The binder covered a patch of strands and neighboring helices on a DnaA N-terminal domain-containing protein from Bacteroidota. That surface offered exposed backbone for hydrogen bonding, along with hydrophobic side chains interspersed with charged ones. The binder was a 126-residue nanobody, numbered here sequentially along the chain rather than by an antibody scheme.

The target sequence: MTALTVWNNCLSFVKDNIQLQAYKTWFEPIIPIKLQDNILSVQVPSKFFYEWLEEHYVKLLKVALTKELGKDAKLVYIIKMENNYGK

The starting nanobody: QVQLVESGGGPVEAGGSLRLSCAASGRTSGIFLMAWFRQAPGKEREFLSVLIWVLNLISIADSVKGRFTMSRDPAKITVYLQMNGLKPEDTAVYYCAAQTSGGHVLVEEPSSYDDWGQGTQVTVSS

Predicted starting complex, target first:
Amino acid sequence: MTALTVWNNCLSFVKDNIQLQAYKTWFEPIIPIKLQDNILSVQVPSKFFYEWLEEHYVKLLKVALTKELGKDAKLVYIIKMENNYGK
Amino acid sequence: QVQLVESGGGPVEAGGSLRLSCAASGRTSGIFLMAWFRQAPGKEREFLSVLIWVLNLISIADSVKGRFTMSRDPAKITVYLQMNGLKPEDTAVYYCAAQTSGGHVLVEEPSSYDDWGQGTQVTVSS
Repeated sequence: MTALTVWNNCLSFVKDNIQLQAYKTWFEPIIPIKLQDNILSVQVPSKFFYEWLEEHYVKLLKVALTKELGKDAKLVYIIKMENNYGK
Repeated sequence: QVQLVESGGGPVEAGGSLRLSCAASGRTSGIFLMAWFRQAPGKEREFLSVLIWVLNLISIADSVKGRFTMSRDPAKITVYLQMNGLKPEDTAVYYCAAQTSGGHVLVEEPSSYDDWGQGTQVTVSS
């Protein structure tokens, strides 16, 4: 599976479990970058964005990732990345 | 614990090039990230680049993109920073860092890294 496919499946789960405005604010700006094995990297807009996600949504993210990648799934955040997604 | 040894620093004239190396030893099988940071006098540590080891994915800070490149030697747990077009403002101590925890970290944050080298001085003269 690709990073985009896995992330979209995670987002479908997240969207069903939070208010729409929170989803649009905190999850829509996230860009999946690369997946290999059980490791997914994503780009976030800022350090504050990362801190908010890990403080308020880490449990939800872990459930979503476990469903897609298994219990050893790993999520890595990057702010500064050349965005090759969609090219 | 992972021990990191940087090398390749030193004085260099503006416009010149240096190649830094960071060799890892100890419990290296768990390395998830290896990164380069630098710290100029009176400034906070600045993220330069990271390799997410398993993904073979490299991110480079915009401030040095086009001049600095990161690479690795997969046969040894060693990463390199090739620095071209050096400027006096690149003068700093350059640090290698490693992370073995695996996930839920921001790669640009110094606090994400468990192990740090002692640093190597780069001094760019005009």

Nothing was measured: all structures were computed, and each effect came from comparing predicted interfaces.

At the start, the nanobody's CDR3 loop ran along the target strand from L75 to I79, while CDR1 and CDR2 covered the area around target K34, I39 and V76. A script chose the mutations, and each design was compared with its parent, the best design up to that point.

With N56D/L57E in place, predicted binding stayed about level. CDR2 position 56 only grazed target K34, whether as asparagine or aspartate. Binder L57 had rested against target I33, K34 and M81, while the glutamate kept K34 and hydrogen-bonded to S41. The new polar contact may have offset the lost hydrophobic ones. The starting design remained the parent.

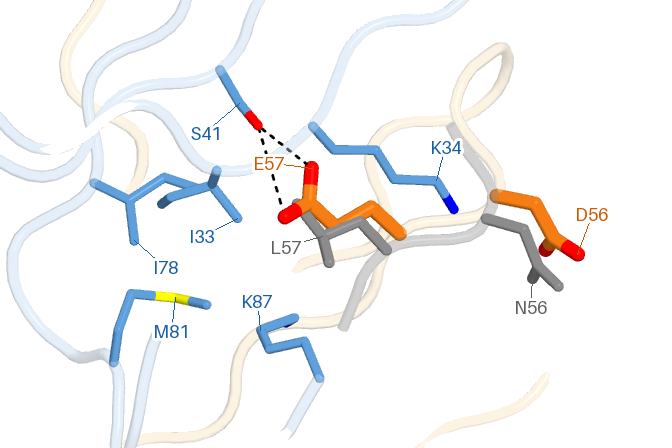
N56D/L57E near target I33, K34, S41 and M81, with old side chains in gray, new ones in orange and target residues in blue. The close-ups each come from a single predicted structure, whose polar contacts are dashed; the description keeps to bonds found in a majority of the models.

For L55I/L106F, the computed outcome was a large loss. In CDR2, isoleucine preserved the leucine's contacts, including a backbone hydrogen bond to target K34. In CDR3, phenylalanine still lay against target K47, Y50, Y77 and I79 but no longer reached I78, and nearby binder H104 lost its backbone bonds to target Y50 and L75. The bulkier ring may have displaced the loop, although L55I could also have contributed.

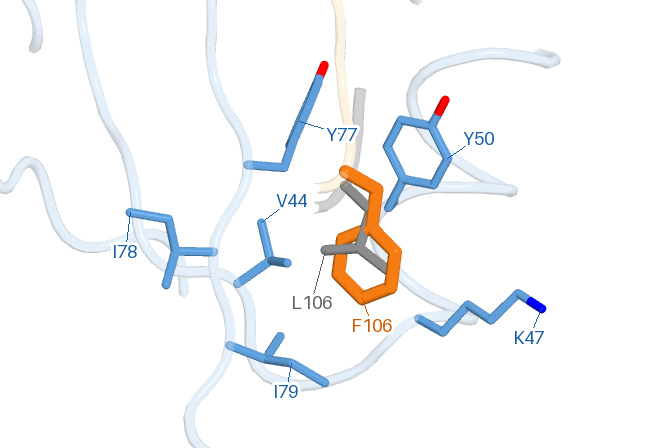
L106F beside target K47, Y50, Y77, I78 and I79.

After H104R/V107P, the modelled binder held the target more loosely than its parent did. Arginine formed a salt bridge with target E54 but gave up the histidine's bonds to Y50 and L75. Binder V107 had paired backbone to backbone with target Y77, and that bond disappeared with proline, which has no amide hydrogen to donate. Other CDR3 residues bonded to target L75, apparently without making up the difference.

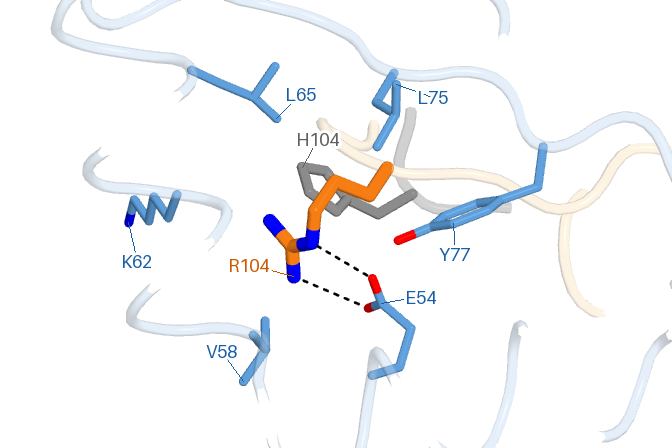
H104R with target E54, V58, K62, L65 and L75.

L55I/V107L left predicted affinity badly compromised. The originals had touched target K34, Q36 and I39 from CDR2, and Y77 and I78 from CDR3. The new complex could not be placed reliably, so there were no contacts to compare. Both swaps looked mild, but they moved a side-chain branch point, which can matter for fit and backbone shape.

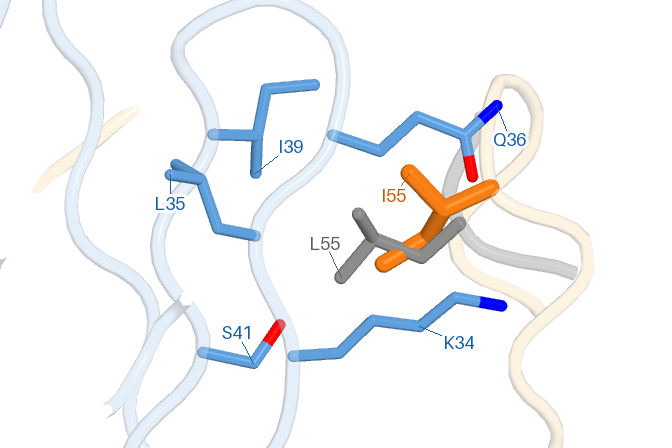
L55I near target K34, L35, Q36 and I39.

V54M/E108W would, on this prediction, make binding much weaker. Binder V54 had sat against target I39, while E108 lay across I78 and I79 and hydrogen-bonded to the I79 backbone. No trustworthy pose emerged. Both replacements were larger, and tryptophan also removed the carboxylate, so crowding or lost polar interactions were possible causes.

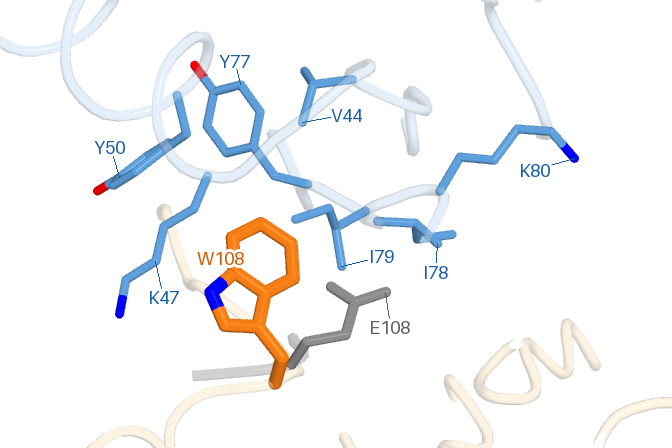
E108W near target K47, I78, I79 and K80.

S59L/L106T was expected to render the nanobody a far poorer binder. Its position on the target became uncertain, leaving only the old contacts as clues. Leucine lacked the hydroxyl that binder S59 had offered the backbone of target K80. Threonine was smaller and more polar than L106, probably a poor match for target Y50, Y77 and I79.

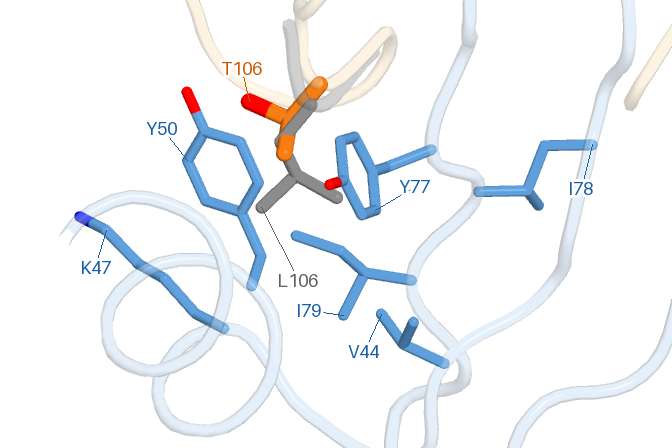
L106T facing target Y50, Y77, I78 and I79.

With L57E/V105L, computed binding fell sharply. The glutamate again traded target I33 and M81 for a bond to S41. Leucine at CDR3 position 105 kept the valine's backbone bond to target Y77, though binder H104 lost its bond to Y50. Because L57E had been tolerated alongside N56D, suspicion fell on V105L, perhaps because valine favors an extended strand. The contacts alone hardly explained so large a drop.

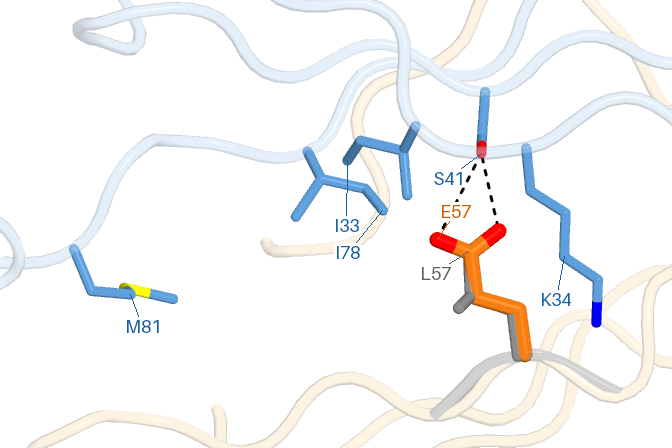
L57E with target I33, K34, S41 and M81.

The predicted result for F32L/H104F was a gain. In CDR1, leucine touched the same target residues as phenylalanine had: I39, K74 and V76. At 104, phenylalanine gave up the histidine's hydrogen bonds and settled among target V58, L61, K62, L65 and L75, a largely hydrophobic site suited to a nonpolar ring. Binder G103 picked up a backbone bond to target L75. Either mutation could have driven the improvement, and both passed into the new parent.

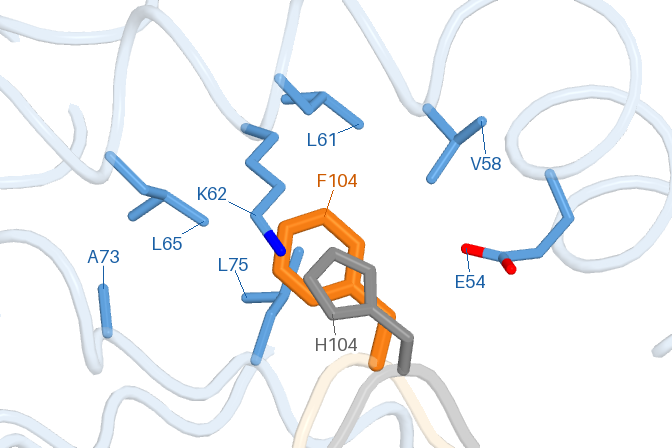
H104F among target V58, L61, K62, L65 and L75.

After L55F/L57I, the nanobody was predicted to grip far less tightly. In the parent, binder L55 nestled against target K34, L35, Q36 and I39, and L57 touched I33 and Y85. The mutant had no dependable pose. A ring at 55 may have been too large for that spot, but the altered branching at 57 could not be ruled out.

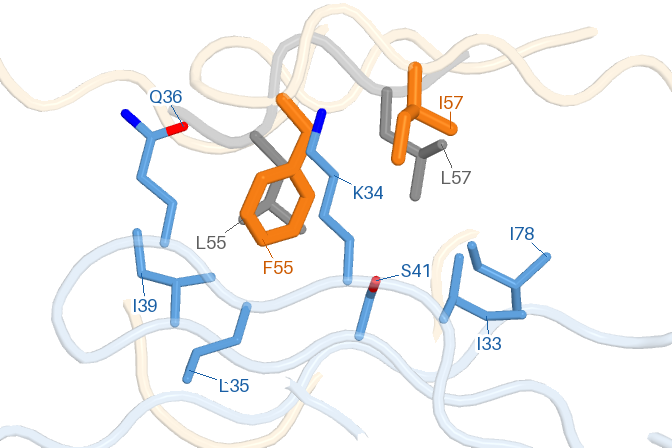
L55F/L57I near target I33, K34, L35, Q36 and I39.

T100S/G103S improved the modelled affinity. Binder T100 had made no consistent contact, and its replacement only brushed target K74. Serine at 103 retained the glycine's backbone bond to target L75, while binder G102 gained one to K74. A salt bridge from binder D62 to target K80 was lost. Serine is less flexible than glycine and may have steadied this part of CDR3. The pair was carried forward.

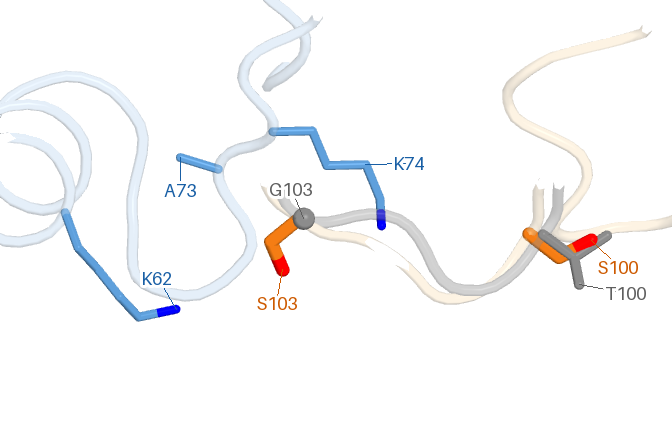
T100S/G103S near target K62, A73 and K74.

V54K/F104H would, by the calculation, strengthen binding. Binder V54 had touched target Q36 and I39, and lysine kept only I39, which its long hydrocarbon stem could cover. The returning histidine left target V58, L61 and L65 but regained its hydrogen bond to target E54. Both rings had now appeared at 104 in improved designs, though neither was tested alone. This design became the parent.

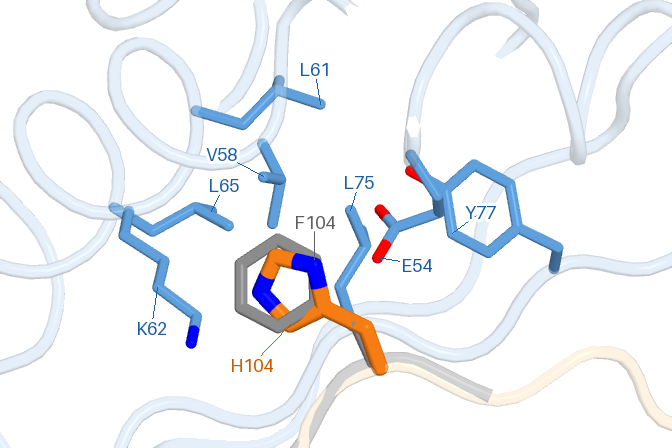
F104H with target E54, V58, K62, L65 and L75.

L106G/E108P was predicted to leave the binder much less able to hold the target. Glycine made a backbone bond to target Y50 but had no side chain to replace the leucine's packing against Y50, Y77 and I79. Proline touched target I79 and M81, losing the glutamate's I78 contact and its bond to the I79 backbone. Both changes plausibly loosened this end of CDR3.

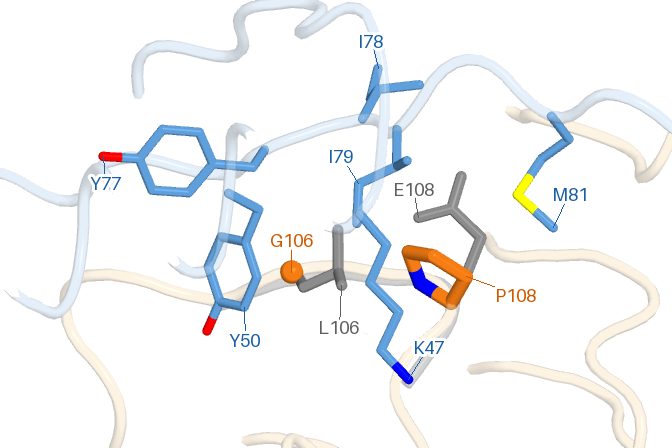
L106G/E108P beside target Y50, Y77, I78, I79 and M81.

With H104F/E108N in place, predicted binding dropped steeply. Phenylalanine returned to its hydrophobic site, again at the cost of the bond to target E54. Asparagine still bonded to the backbone of target I79 but no longer packed against I78. Since an earlier parent had carried F104, the shorter, uncharged residue at 108 was the likelier culprit, though the surrounding sequence had changed too.

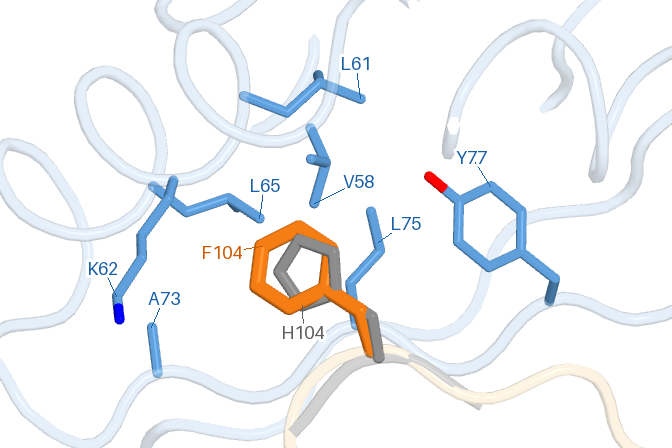
H104F with target V58, L61, K62, L65, L75 and Y77.

For L33Y/S103Y, the modelled outcome was a heavy loss. Binder L33, in CDR1, had made only glancing contact with target V76, and S103 had bonded to L75 through its backbone. No convincing complex was found with the tyrosines. Position 103 had worked with glycine and serine, so there may have been little room for a ring.

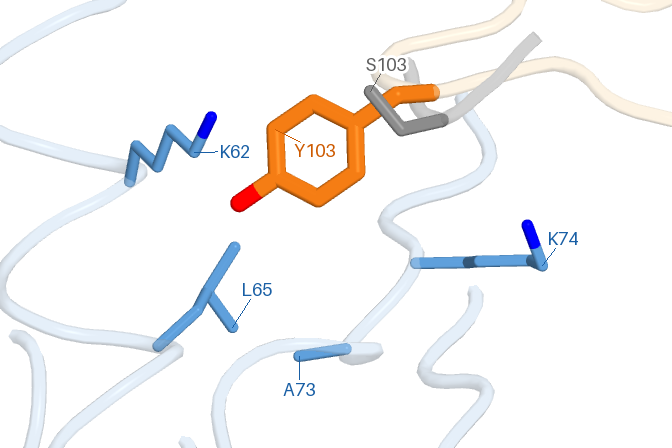
S103Y near target K62, L65, A73 and K74.

After L106Y/E108G, the computed hold on the target was far looser. Tyrosine kept the leucine's partners, target Y50, Y77 and I79, and added K47. Glycine lost the glutamate's contacts with target I78 and I79, and binder V105 slipped off V76. Stripping the side chain from 108 was a plausible cause, although an aromatic residue at 106 had featured in an earlier loss as well.

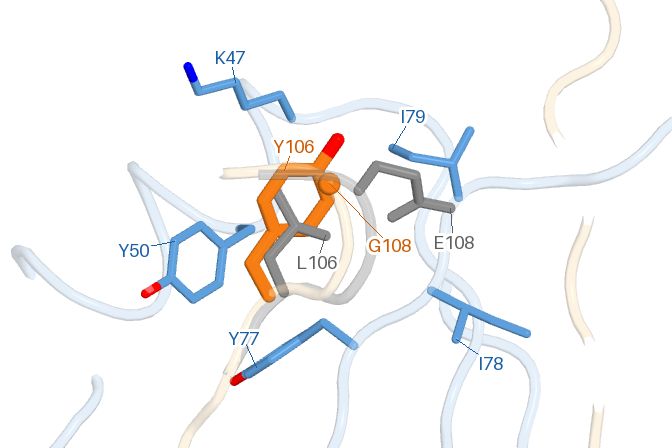
L106Y/E108G beside target K47, Y50, Y77, I78 and I79.

L33G/N56H severely compromised the expected affinity. Histidine at 56 gained a backbone hydrogen bond to target K34, which asparagine had merely skimmed. Glycine at 33 gave up a faint contact with target V76, and binder L32 lost V76 too. These were small changes for such a drop; L33 may have been supporting the nanobody's own loops.

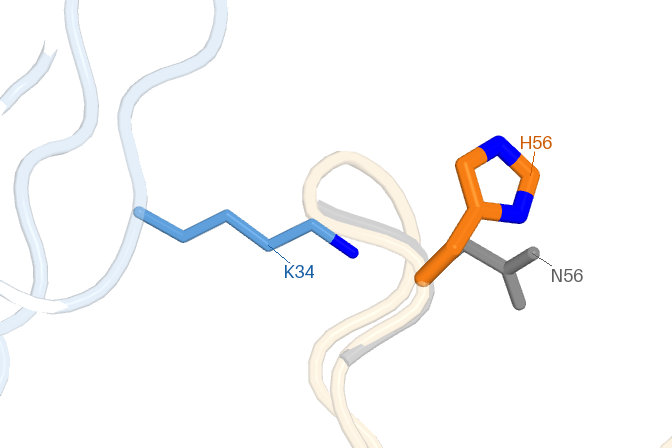
N56H next to target K34.

H104I/E108Y would, according to the prediction, weaken binding greatly. With no reliable placement, the new contacts were unknown. Isoleucine could not reproduce the histidine's hydrogen bond to target E54, but neither could phenylalanine, so that alone was a poor explanation. Tyrosine put a bulky ring where binder E108 had met target I78 and I79, echoing the earlier tryptophan.

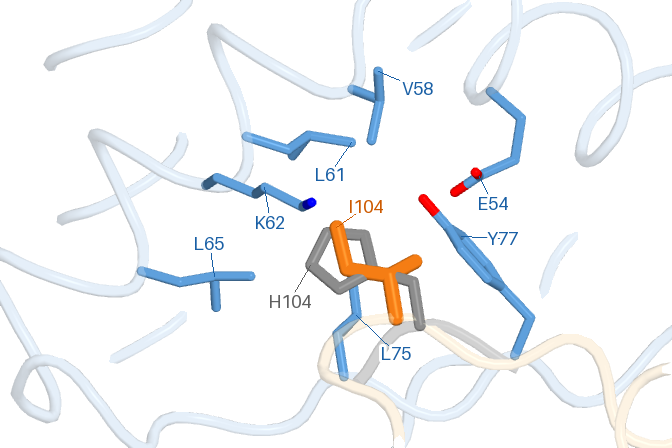
H104I near target E54, V58, K62, L65 and L75.

L106P/V107P rendered the nanobody a far weaker binder in the model, and no credible pose remained. Binder L106 had covered target Y50, Y77 and I79, while V107 bonded to the Y77 backbone and touched I78. Consecutive prolines would be expected to distort this stretch and disrupt its pairing with the target strand.

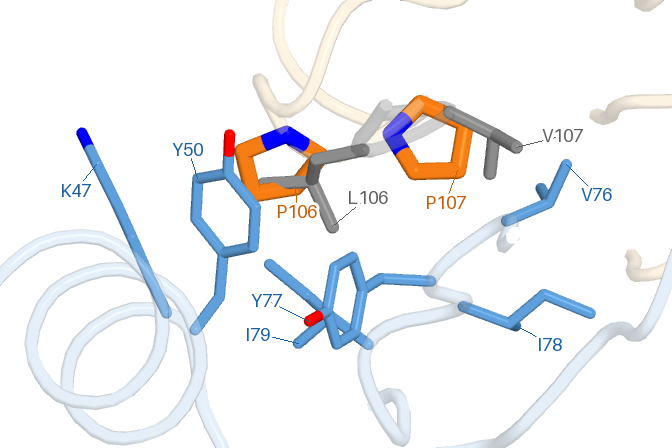
L106P/V107P along target Y50, V76, Y77, I78 and I79.

The best design overall was the one produced by V54K/F104H. It differed from the start by F32L/V54K/T100S/G103S, with position 104 back at histidine. Its predicted binding was far better than the starting design's, and its interface was modelled with confidence.

The final sequence: QVQLVESGGGPVEAGGSLRLSCAASGRTSGILLMAWFRQAPGKEREFLSVLIWKLNLISIADSVKGRFTMSRDPAKITVYLQMNGLKPEDTAVYYCAAQSSGSHVLVEEPSSYDDWGQGTQVTVSS

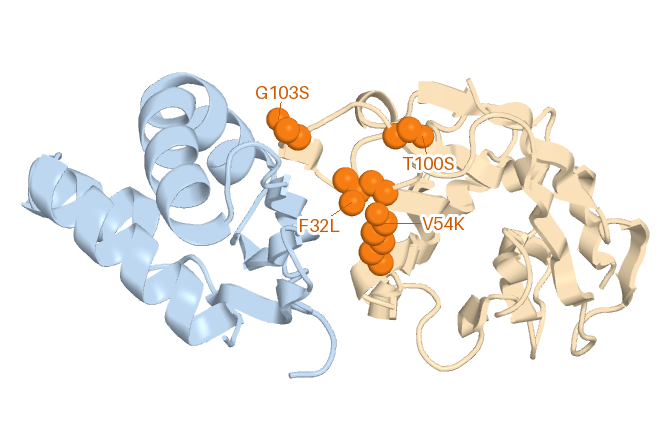
The final complex, with the target in pale blue, the binder in pale orange and side chains that differ from the start as orange spheres.

The predictions favored, above all, a CDR3 that lay along the target strand from K74 to I79, with backbone hydrogen bonds from binder positions 102, 103, 105 and 107. That went with small residues at 102 and 103 and valines at 105 and 107. Position 104 suited a ring, either histidine reaching target E54 or phenylalanine in the adjacent hydrophobic site. Leucine at 106 covered target Y50, Y77 and I79, glutamate at 108 engaged I78 and I79, and glutamate at 109 formed a salt bridge with K47.

Outside CDR3, the favored arrangement had binder L32 and I52 against target V76, and L55 against K34, L35, Q36 and I39. Lysine was accommodated at 54, and 56 and 57 together tolerated acidic residues.

The changes to avoid, on these predictions, were prolines in the pairing strand, bulk at 103, and replacements for binder L33, L55, L106 or E108, all of which appeared only in much poorer designs. Because mutations always came in pairs, these were recurring or chemically plausible warnings rather than isolated effects.